A proline, flanked by leucine on one side and by methionine and phenylalanine on the other, marked a greasy loop on our target, a thioredoxin-dependent peroxiredoxin from an Ignavibacteriales bacterium. The binder was a nanobody, numbered here sequentially rather than by an antibody scheme. Every structure and binding effect that follows was computed, not measured.

The target: MIGMEVENFQLTDQFNNKFDLYENLQQDILLAFYPKDNSPVCTKQLVDYSLNQQELLKFGIKIVGINIEPVESHRSFCANNKIDYPVLSDPDKKVSKYFEAVNFINQNKRKLVLVGKDKKVKFERSSLPMFFVDTRQLLNDLRKTQLL

The starting nanobody: DVQLVESGGGLVQPGGSLRLSCAASGRTLSSYATGWFRQAPGKAREFVVAILSDGYTNDAVSLEGRFTISRDNAKNTVYLQINSLRPEDTAVYYCASEGPYDDDVDNIEEVFDYWGQGTLVTVSS

Predicted structure:
């Protein structure tokens, strides 16, 4: 998807606030698609981003989590793990399918998509189950591709 | 029908290198994850490395980067480059392609439904 201009979307975060992608593109937006709340790997991934959120913001990157589970699941998951960035509910899988963050039977994948302020995909990275890209590795990959 | 055929196995000396190939028919490998596994005599099959459709790779940490996966889309073929070969690398090496899986897998093998017959790599002293 690199170089594609993406369509707008609106989803609801864990606080029942509406998230509109285009309204948030004053910064680059890192969309973190993840399979399931409370799984050990997803928890480690999203907590790592929470601990490093200020470093991402120094590079003009705002992180947003997305999966198909309901708002109530995200509220509990984020509260229990002190995740304070938006985590969006995509129950229809429409956004996840659009960003190719599902397998060929429309089950969740772990995928990162960086959307630039110009609405274009700057970076994408998928992981198999049981693997994730932490903040350190993400920033190293972005430096190597000259996106920082 | 998806078919995977491994080749390039054989007898090699310690410190040597070897390139295994996995040619596919019945699907375009660039649209799916493709992985390499190995099974040493008397041991469970273990994950080595995979390449995802976007070209990103996931490696088994214990293998210390001696194993490199690559894909040639024009040939519909995935390769495994094995460097600095050691006797403990002696195993049957399997190529595998992504099948349908639940997002809540406990074993990485559950991601893969299509398997080749394997190719034997023997590292001698």
């Amino acid at each position: 998807m690199i170089g594609m201009e993406v369509e707008n979307f609106q989803l609801t975060d864990q606080f029942n606030n509406k998230f509109d992608l285009y309204e948030n593109l004053q910064q680059d937006i890192l969309l973190a698609f993840y399979p399931k709340d409370n799984s050990p790997v997803c928890t480690k991934q999203l907590v790592d981003y929470s601990l490093n959120q200020q470093e991402l913001l120094k590079f003009g990157i705002k992180i947003v989590g997305i999966n198909i589970e309901p708002v109530e699941s995200h509220r509990s998951f984020c509260a229990n793990n002190k995740i304070d960035y938006p985590v969006l509910s995509d129950p229809d899988k429409k956004v996840s399918k659009y960003f190719e963050a599902v397998n060929f039977i429309n089950q969740n994948k772990r995928k990162l998509v960086l959307v630039g302020k110009d609405k274009k995909v700057k970076f994408e990275r998928s992981s198999l189950p049981m693997f994730f890209v932490d903040t350190r590795q993400l920033l190293n990959d972005l430096r190597k591709t000259q996106l920082l | 029908d998806v078919q995977l055929v491994e080749s390039g196995g054989g007898l090699v000396q310690p410190g040597g290198s070897l390139r295994l190939s996995c040619a596919a028919s019945g699907r375009t490998l660039s649209s799916y994850a493709t992985g390499w596994f190995r099974q040493a005599p008397g041991k469970a099959r273990e994950f080595v490395v995979a390449i995802l459709s976007d070209g990103y790779t996931n490696d088994a940490v214990s293998l210390e980067g001696r194993f490199t996966i690559s894909r040639d889309n024009a040939k519909n073929t995935v390769y495994l480059q094995i460097n600095s070969l050691r006797p403990e690398d002696t195993a049957v090496y399997y190529c595998a392609s992504e099948g349908p899986y639940d997002d809540d897998v406990d074993n990485i093998e559950e991601v893969f439904d299509y398997w080749g017959q394997g190719t034997l790599v023997t590292v001698s002293s």

## Trial 1

We began with two nanobody mutations, tyrosine 56 to valine in CDR2 and isoleucine 108 to valine in CDR3. The tyrosine had touched target Arg125 and Val133 and hydrogen-bonded to Gln137; the isoleucine had touched Leu128. The prediction marked the pair as strongly affinity-reducing. Val56 kept only target Arg125, and Val108 shifted to Phe131. Shorter side chains probably covered too little, though neither was tested alone.

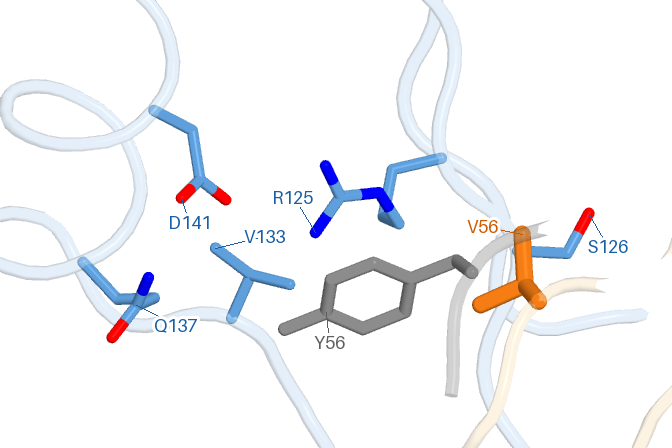
Tyrosine 56 to valine, old side chain gray and new orange, with target residues including Arg125, Val133 and Gln137 in blue. Here and below, any dashes link polar atoms that lie close in one sampled model; a bond that most other predictions lack is treated as absent in the text.

## Trial 2

Next came isoleucine 108 to leucine, at the contact with target Leu128. The predicted consequence was preserved binding. Leucine added target Met130 and Phe131, apparently without benefit.

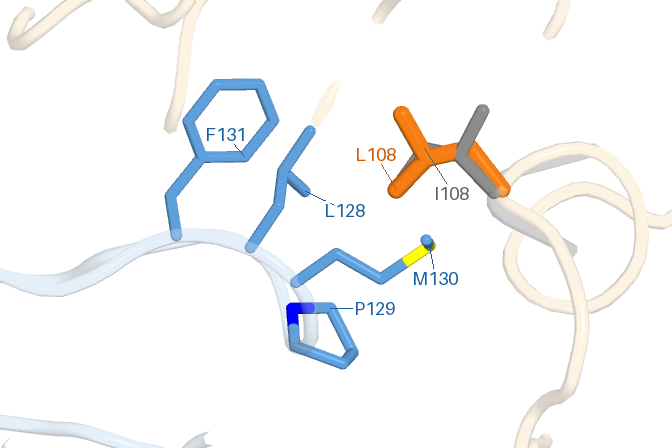
Isoleucine 108 to leucine, with target Leu128, Met130 and Phe131.

## Trial 3

Aspartate 103 to glutamate lengthened a CDR3 residue resting against target Pro35. This binder was predicted to match the best design so far. Glutamate added hydrogen bonds to target Asn103 and the Gln107 backbone, perhaps offset by binder Asn58 losing its packing against target Leu128.

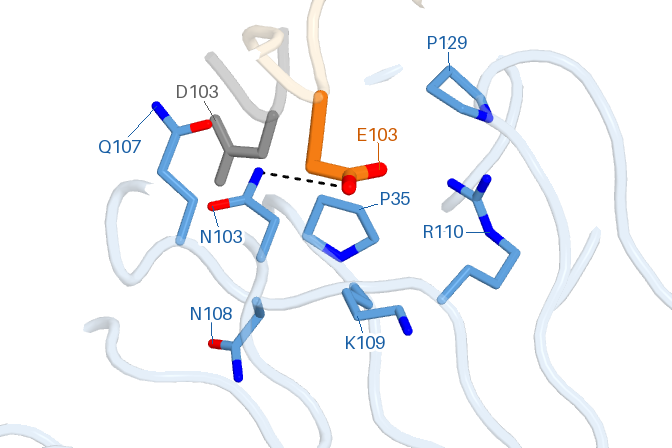
Aspartate 103 to glutamate, with target Pro35, Asn103 and Gln107.

## Trial 4

Aspartate 54 to glycine changed a CDR2 residue hydrogen-bonded to both side chain and backbone of target Ser126. Modelled in complex, the variant seemed a weaker binder. Glycine made no lasting contact, suggesting those bonds had mattered.

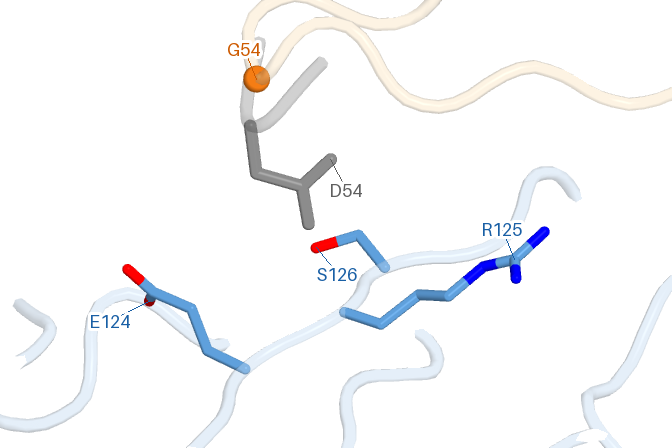
Aspartate 54 to glycine, with target Glu124, Arg125 and Ser126.

## Trial 5

Aspartate 54 to lysine came with asparagine 58 to aspartate, also in CDR2. The old residues had held target Ser126, and Leu128 and Phe131, respectively. The computed verdict was affinity-neutral. Lys54 formed salt bridges with target Glu100 and Glu124, but approached the like-charged Lys111; Asp58 gained a bridge to target Arg125. Gains and losses may have cancelled.

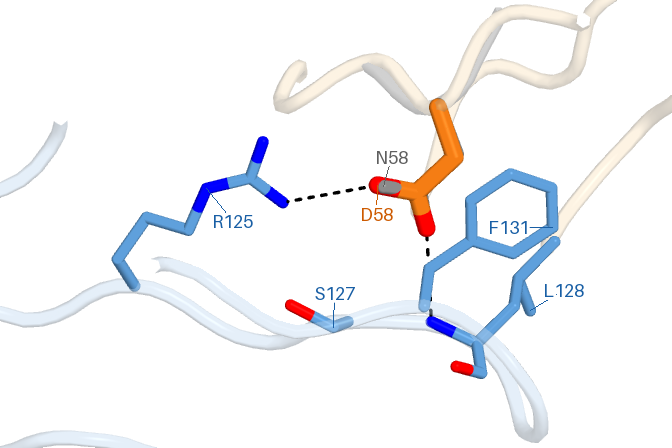
Asparagine 58 to aspartate, with target Arg125, Leu128 and Phe131.

## Trial 6

Tyrosine 56 to histidine replaced the ring touching target Arg125, Val133 and Gln137. The predicted consequence was strengthened binding, and the mutation was carried forward. Histidine stayed against target Arg125 and hydrogen-bonded to the Glu124 backbone, while the backbone of binder Thr57 bonded to target Arg125. The smaller polar ring probably let CDR2 settle against this strand.

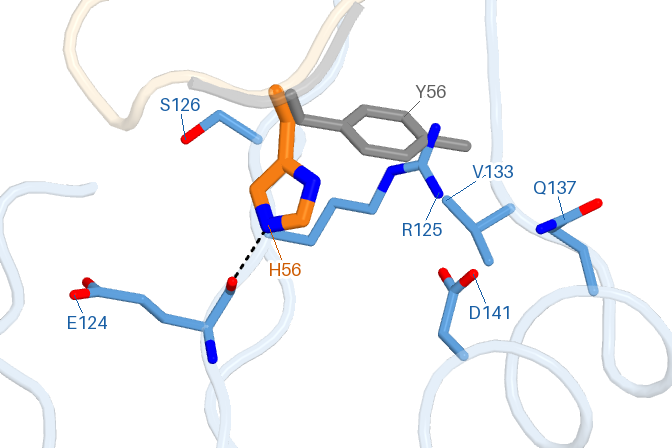
Tyrosine 56 to histidine, with target Glu124, Arg125 and Gln137.

## Trial 7

Asparagine 107 to aspartate altered a CDR3 residue that only grazed target Met130. This binder was expected to equal the best design so far. Aspartate found no stable partner, as might suit a peripheral position.

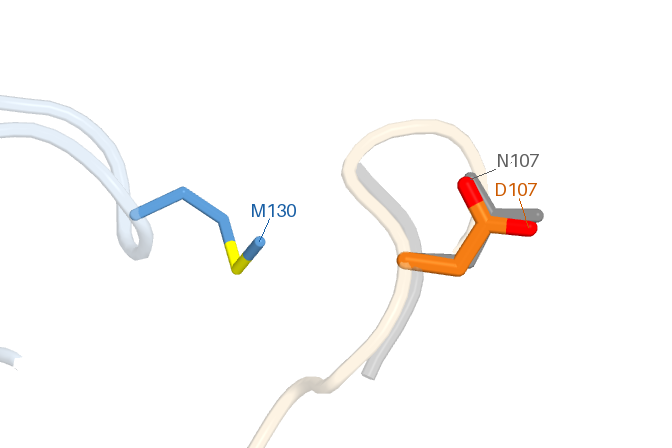
Asparagine 107 to aspartate, with target Met130.

## Trial 8

Aspartate 103 to glutamate returned, at the contact with target Pro35, now alongside binder His56. The modelled variant appeared to bind more strongly and was kept. Glutamate touched target Pro35 and Lys109 and hydrogen-bonded to Asn103 and the Gln107 backbone, although binder Pro100 and Asp104 lost packing. Its reach probably helped, but the contacts did not fully explain the difference from trial 3.

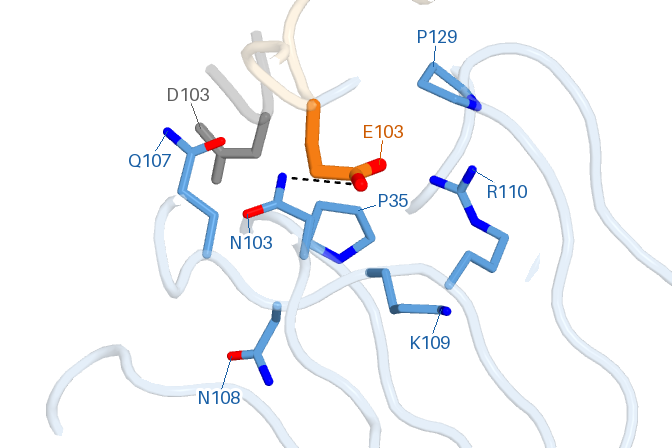
Aspartate 103 to glutamate, with target Pro35, Asn103, Gln107 and Lys109.

## Trial 9

Aspartate 106 to tryptophan enlarged a CDR3 residue that brushed target Met130. The prediction classed it as affinity-reducing. Tryptophan also hardly touched that methionine. Despite added packing elsewhere, binder Tyr101 and Glu103 lost their hydrogen bonds to the target, so the bulk may have displaced the loop.

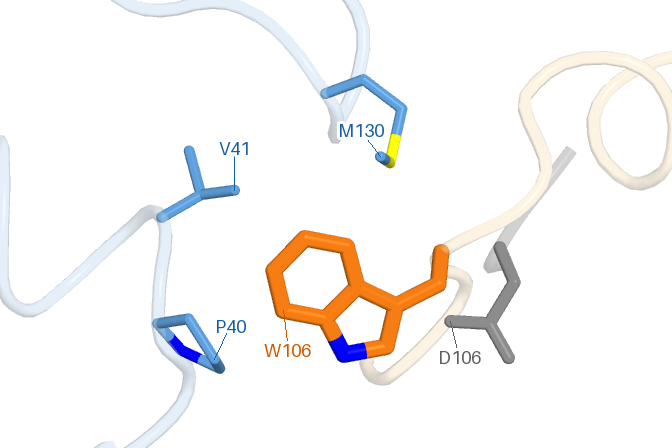
Aspartate 106 to tryptophan, with target Pro40, Val41 and Met130.

## Trial 10

Isoleucine 108 to leucine came up again, where isoleucine still met target Leu128. The computed result was preserved binding, and isoleucine stayed. Leucine moved to target Met130 and Phe131 while binder Phe47 and Asn58 covered target Leu128, seemingly an even exchange.

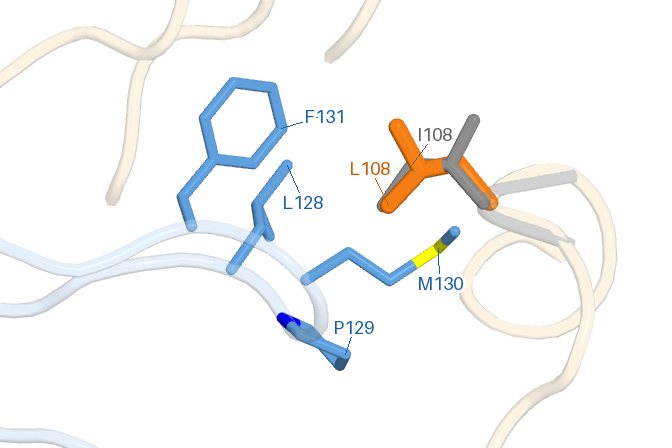
Isoleucine 108 to leucine, with target Leu128, Met130 and Phe131.

## Trial 11

Histidine 56 to asparagine changed the partner of target Arg125 and the Glu124 backbone. This binder was predicted to underperform the best design so far. Asparagine kept target Arg125 but bonded to the Ser126 backbone instead. Polarity alone apparently could not replace histidine's shape and reach.

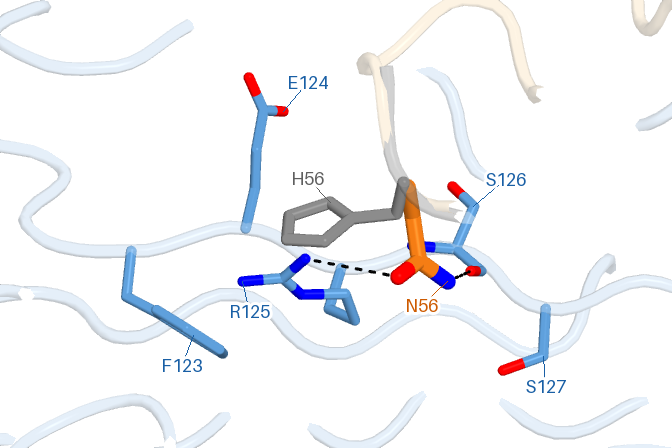
Histidine 56 to asparagine, with target Glu124, Arg125 and Ser126.

## Trial 12

Glutamate 98 to lysine reversed a CDR3 charge lying against target Phe104. In the modelled complex, the variant looked a far weaker binder. Lysine turned to target Leu128, binder Tyr101 lost target Asn103 and Pro129, and binder Glu103 left target Pro35. The reversal probably rearranged CDR3.

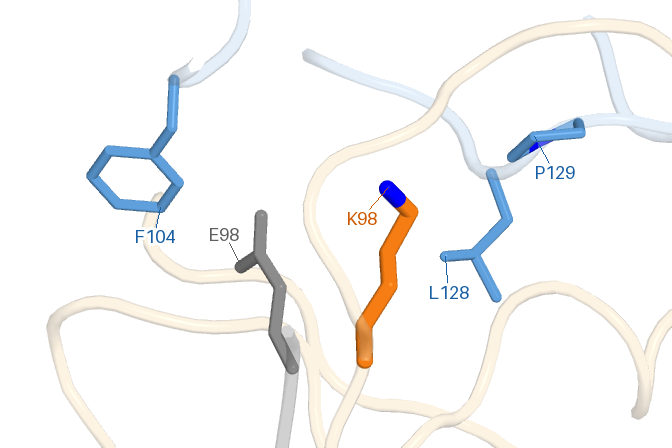
Glutamate 98 to lysine, with target Phe104, Leu128 and Pro129.

## Trial 13

Histidine 56 to asparagine was paired with asparagine 58 to tyrosine. The first position had held target Glu124 and Arg125, the second Phe131 and the Leu128 backbone. The computed verdict was sharply affinity-reducing. Tyr58 made extensive contacts, from target Arg125 through Leu128 and with Phe131, yet the hydrogen bonds to the Glu124 and Leu128 backbones vanished, as did the one from binder Thr57. Broader contact apparently could not replace them.

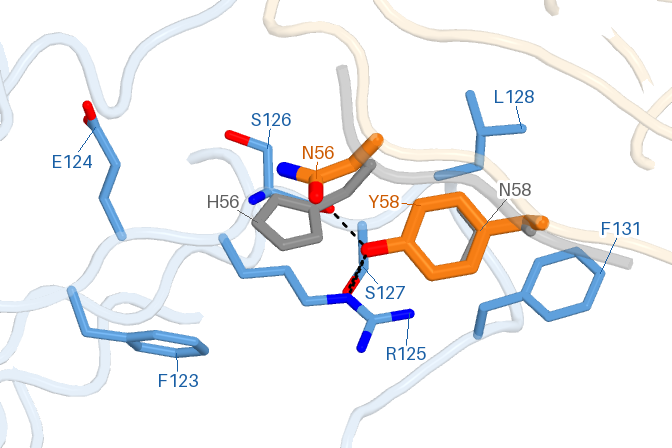
Histidine 56 to asparagine and asparagine 58 to tyrosine, with target Phe123 through Leu128 and Phe131.

## Trial 14

Tyrosine 101 to valine changed a CDR3 residue that lay on target Pro129 and bonded through its backbone to Asn103. The predicted consequence was weakened binding. Valine kept the bond but lost the proline, a residue that aromatic rings often stack against favorably.

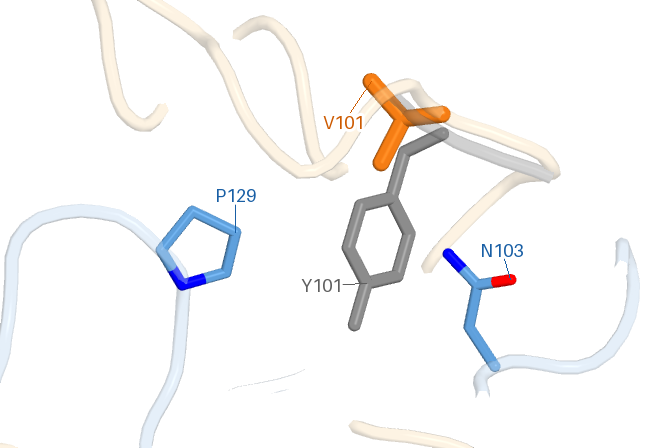
Tyrosine 101 to valine, with target Asn103 and Pro129.

## Trial 15

Glutamate 98 to tryptophan revisited the contact with target Phe104. This binder was predicted to fall far behind the best design so far. It could not be placed reliably on the target, so no contacts could explain the result.

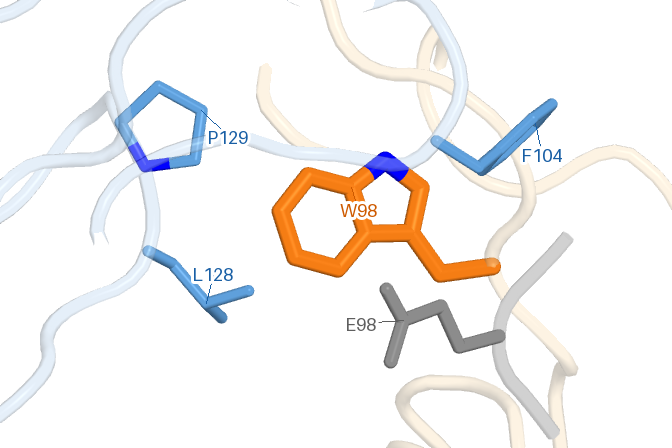
Glutamate 98 to tryptophan, with target Phe104, Leu128 and Pro129.

## Trial 16

Aspartate 104 to leucine accompanied isoleucine 108 to leucine in CDR3. The aspartate had formed a salt bridge with target Lys36, and the isoleucine had touched Leu128. The modelled variant seemed a stronger binder, and both mutations were kept. Leu104 lay against target Lys36, Leu108 met target Met130 and Phe131, and binder Phe47 covered target Leu128. Since Leu108 alone had been neutral, Leu104 probably mattered, alone or in concert. Packing along lysine's hydrocarbon stem can outweigh an exposed salt bridge.

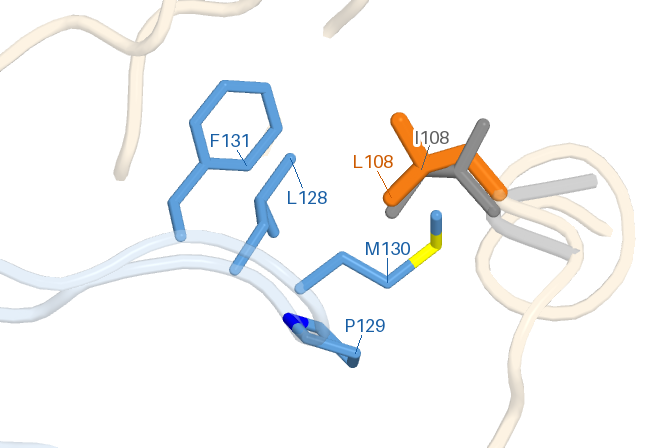
Isoleucine 108 to leucine, with target Leu128, Met130 and Phe131.

## Trial 17

Tyrosine 101 to leucine again replaced the partner of target Pro129 and Asn103. The prediction marked it as strongly affinity-reducing. The backbone bond survived, but binder Leu101 and Val105 both missed target Pro129, and binder Leu108 lost target Met130. Like valine, leucine was apparently no substitute for the flat ring.

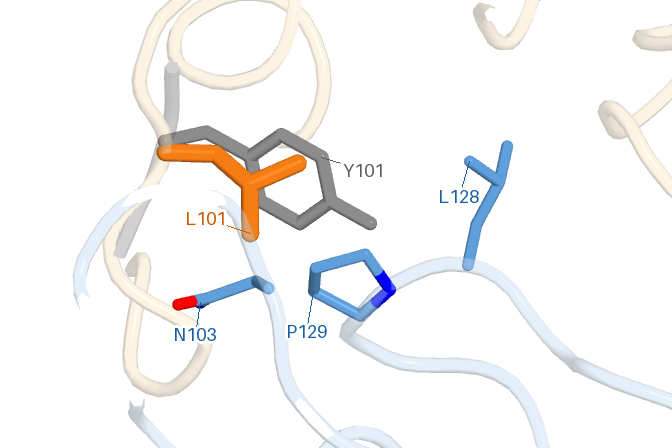
Tyrosine 101 to leucine, with target Asn103, Leu128 and Pro129.

## What the target wanted

The best design overall came from trial 16 and carried His56, Glu103, Leu104 and Leu108. It was predicted to bind far better than the start, with a confidently modelled interface.

Its sequence: DVQLVESGGGLVQPGGSLRLSCAASGRTLSSYATGWFRQAPGKAREFVVAILSDGHTNDAVSLEGRFTISRDNAKNTVYLQINSLRPEDTAVYYCASEGPYDELVDNLEEVFDYWGQGTLVTVSS

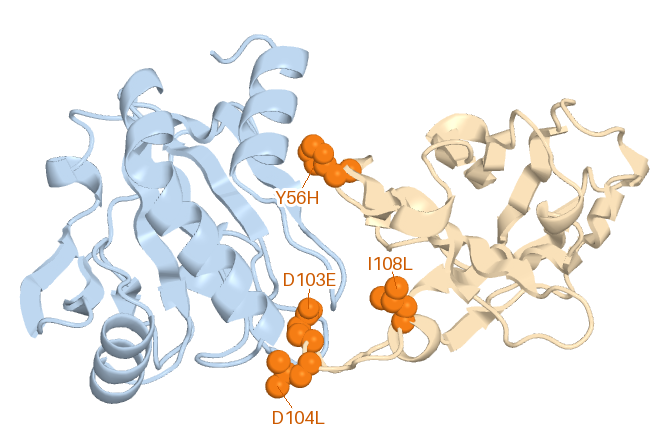
The final complex, target pale blue and binder pale orange, with side chains that differ from the start as orange spheres.

So what did the predictions favor? Along the target's strand, they favored precise hydrogen bonding from CDR2: histidine at 56, with side chains able to make polar contacts at 54 and 58. Around the greasy loop, they favored an aromatic ring at binder position 101 against target Pro129, with leucine or isoleucine at 108. Elsewhere in CDR3, they preferred glutamate at 98 beside target Phe104, glutamate at 103 once binder His56 was present, and leucine at 104 against target Lys36, tested only with binder Leu108.

The binder changes to avoid were glycine at 54, asparagine at 56, aliphatic replacements at 101, lysine or tryptophan at 98, and tryptophan at 106. Extra contacts alone did not guarantee better predicted binding, least of all when they displaced established hydrogen bonds.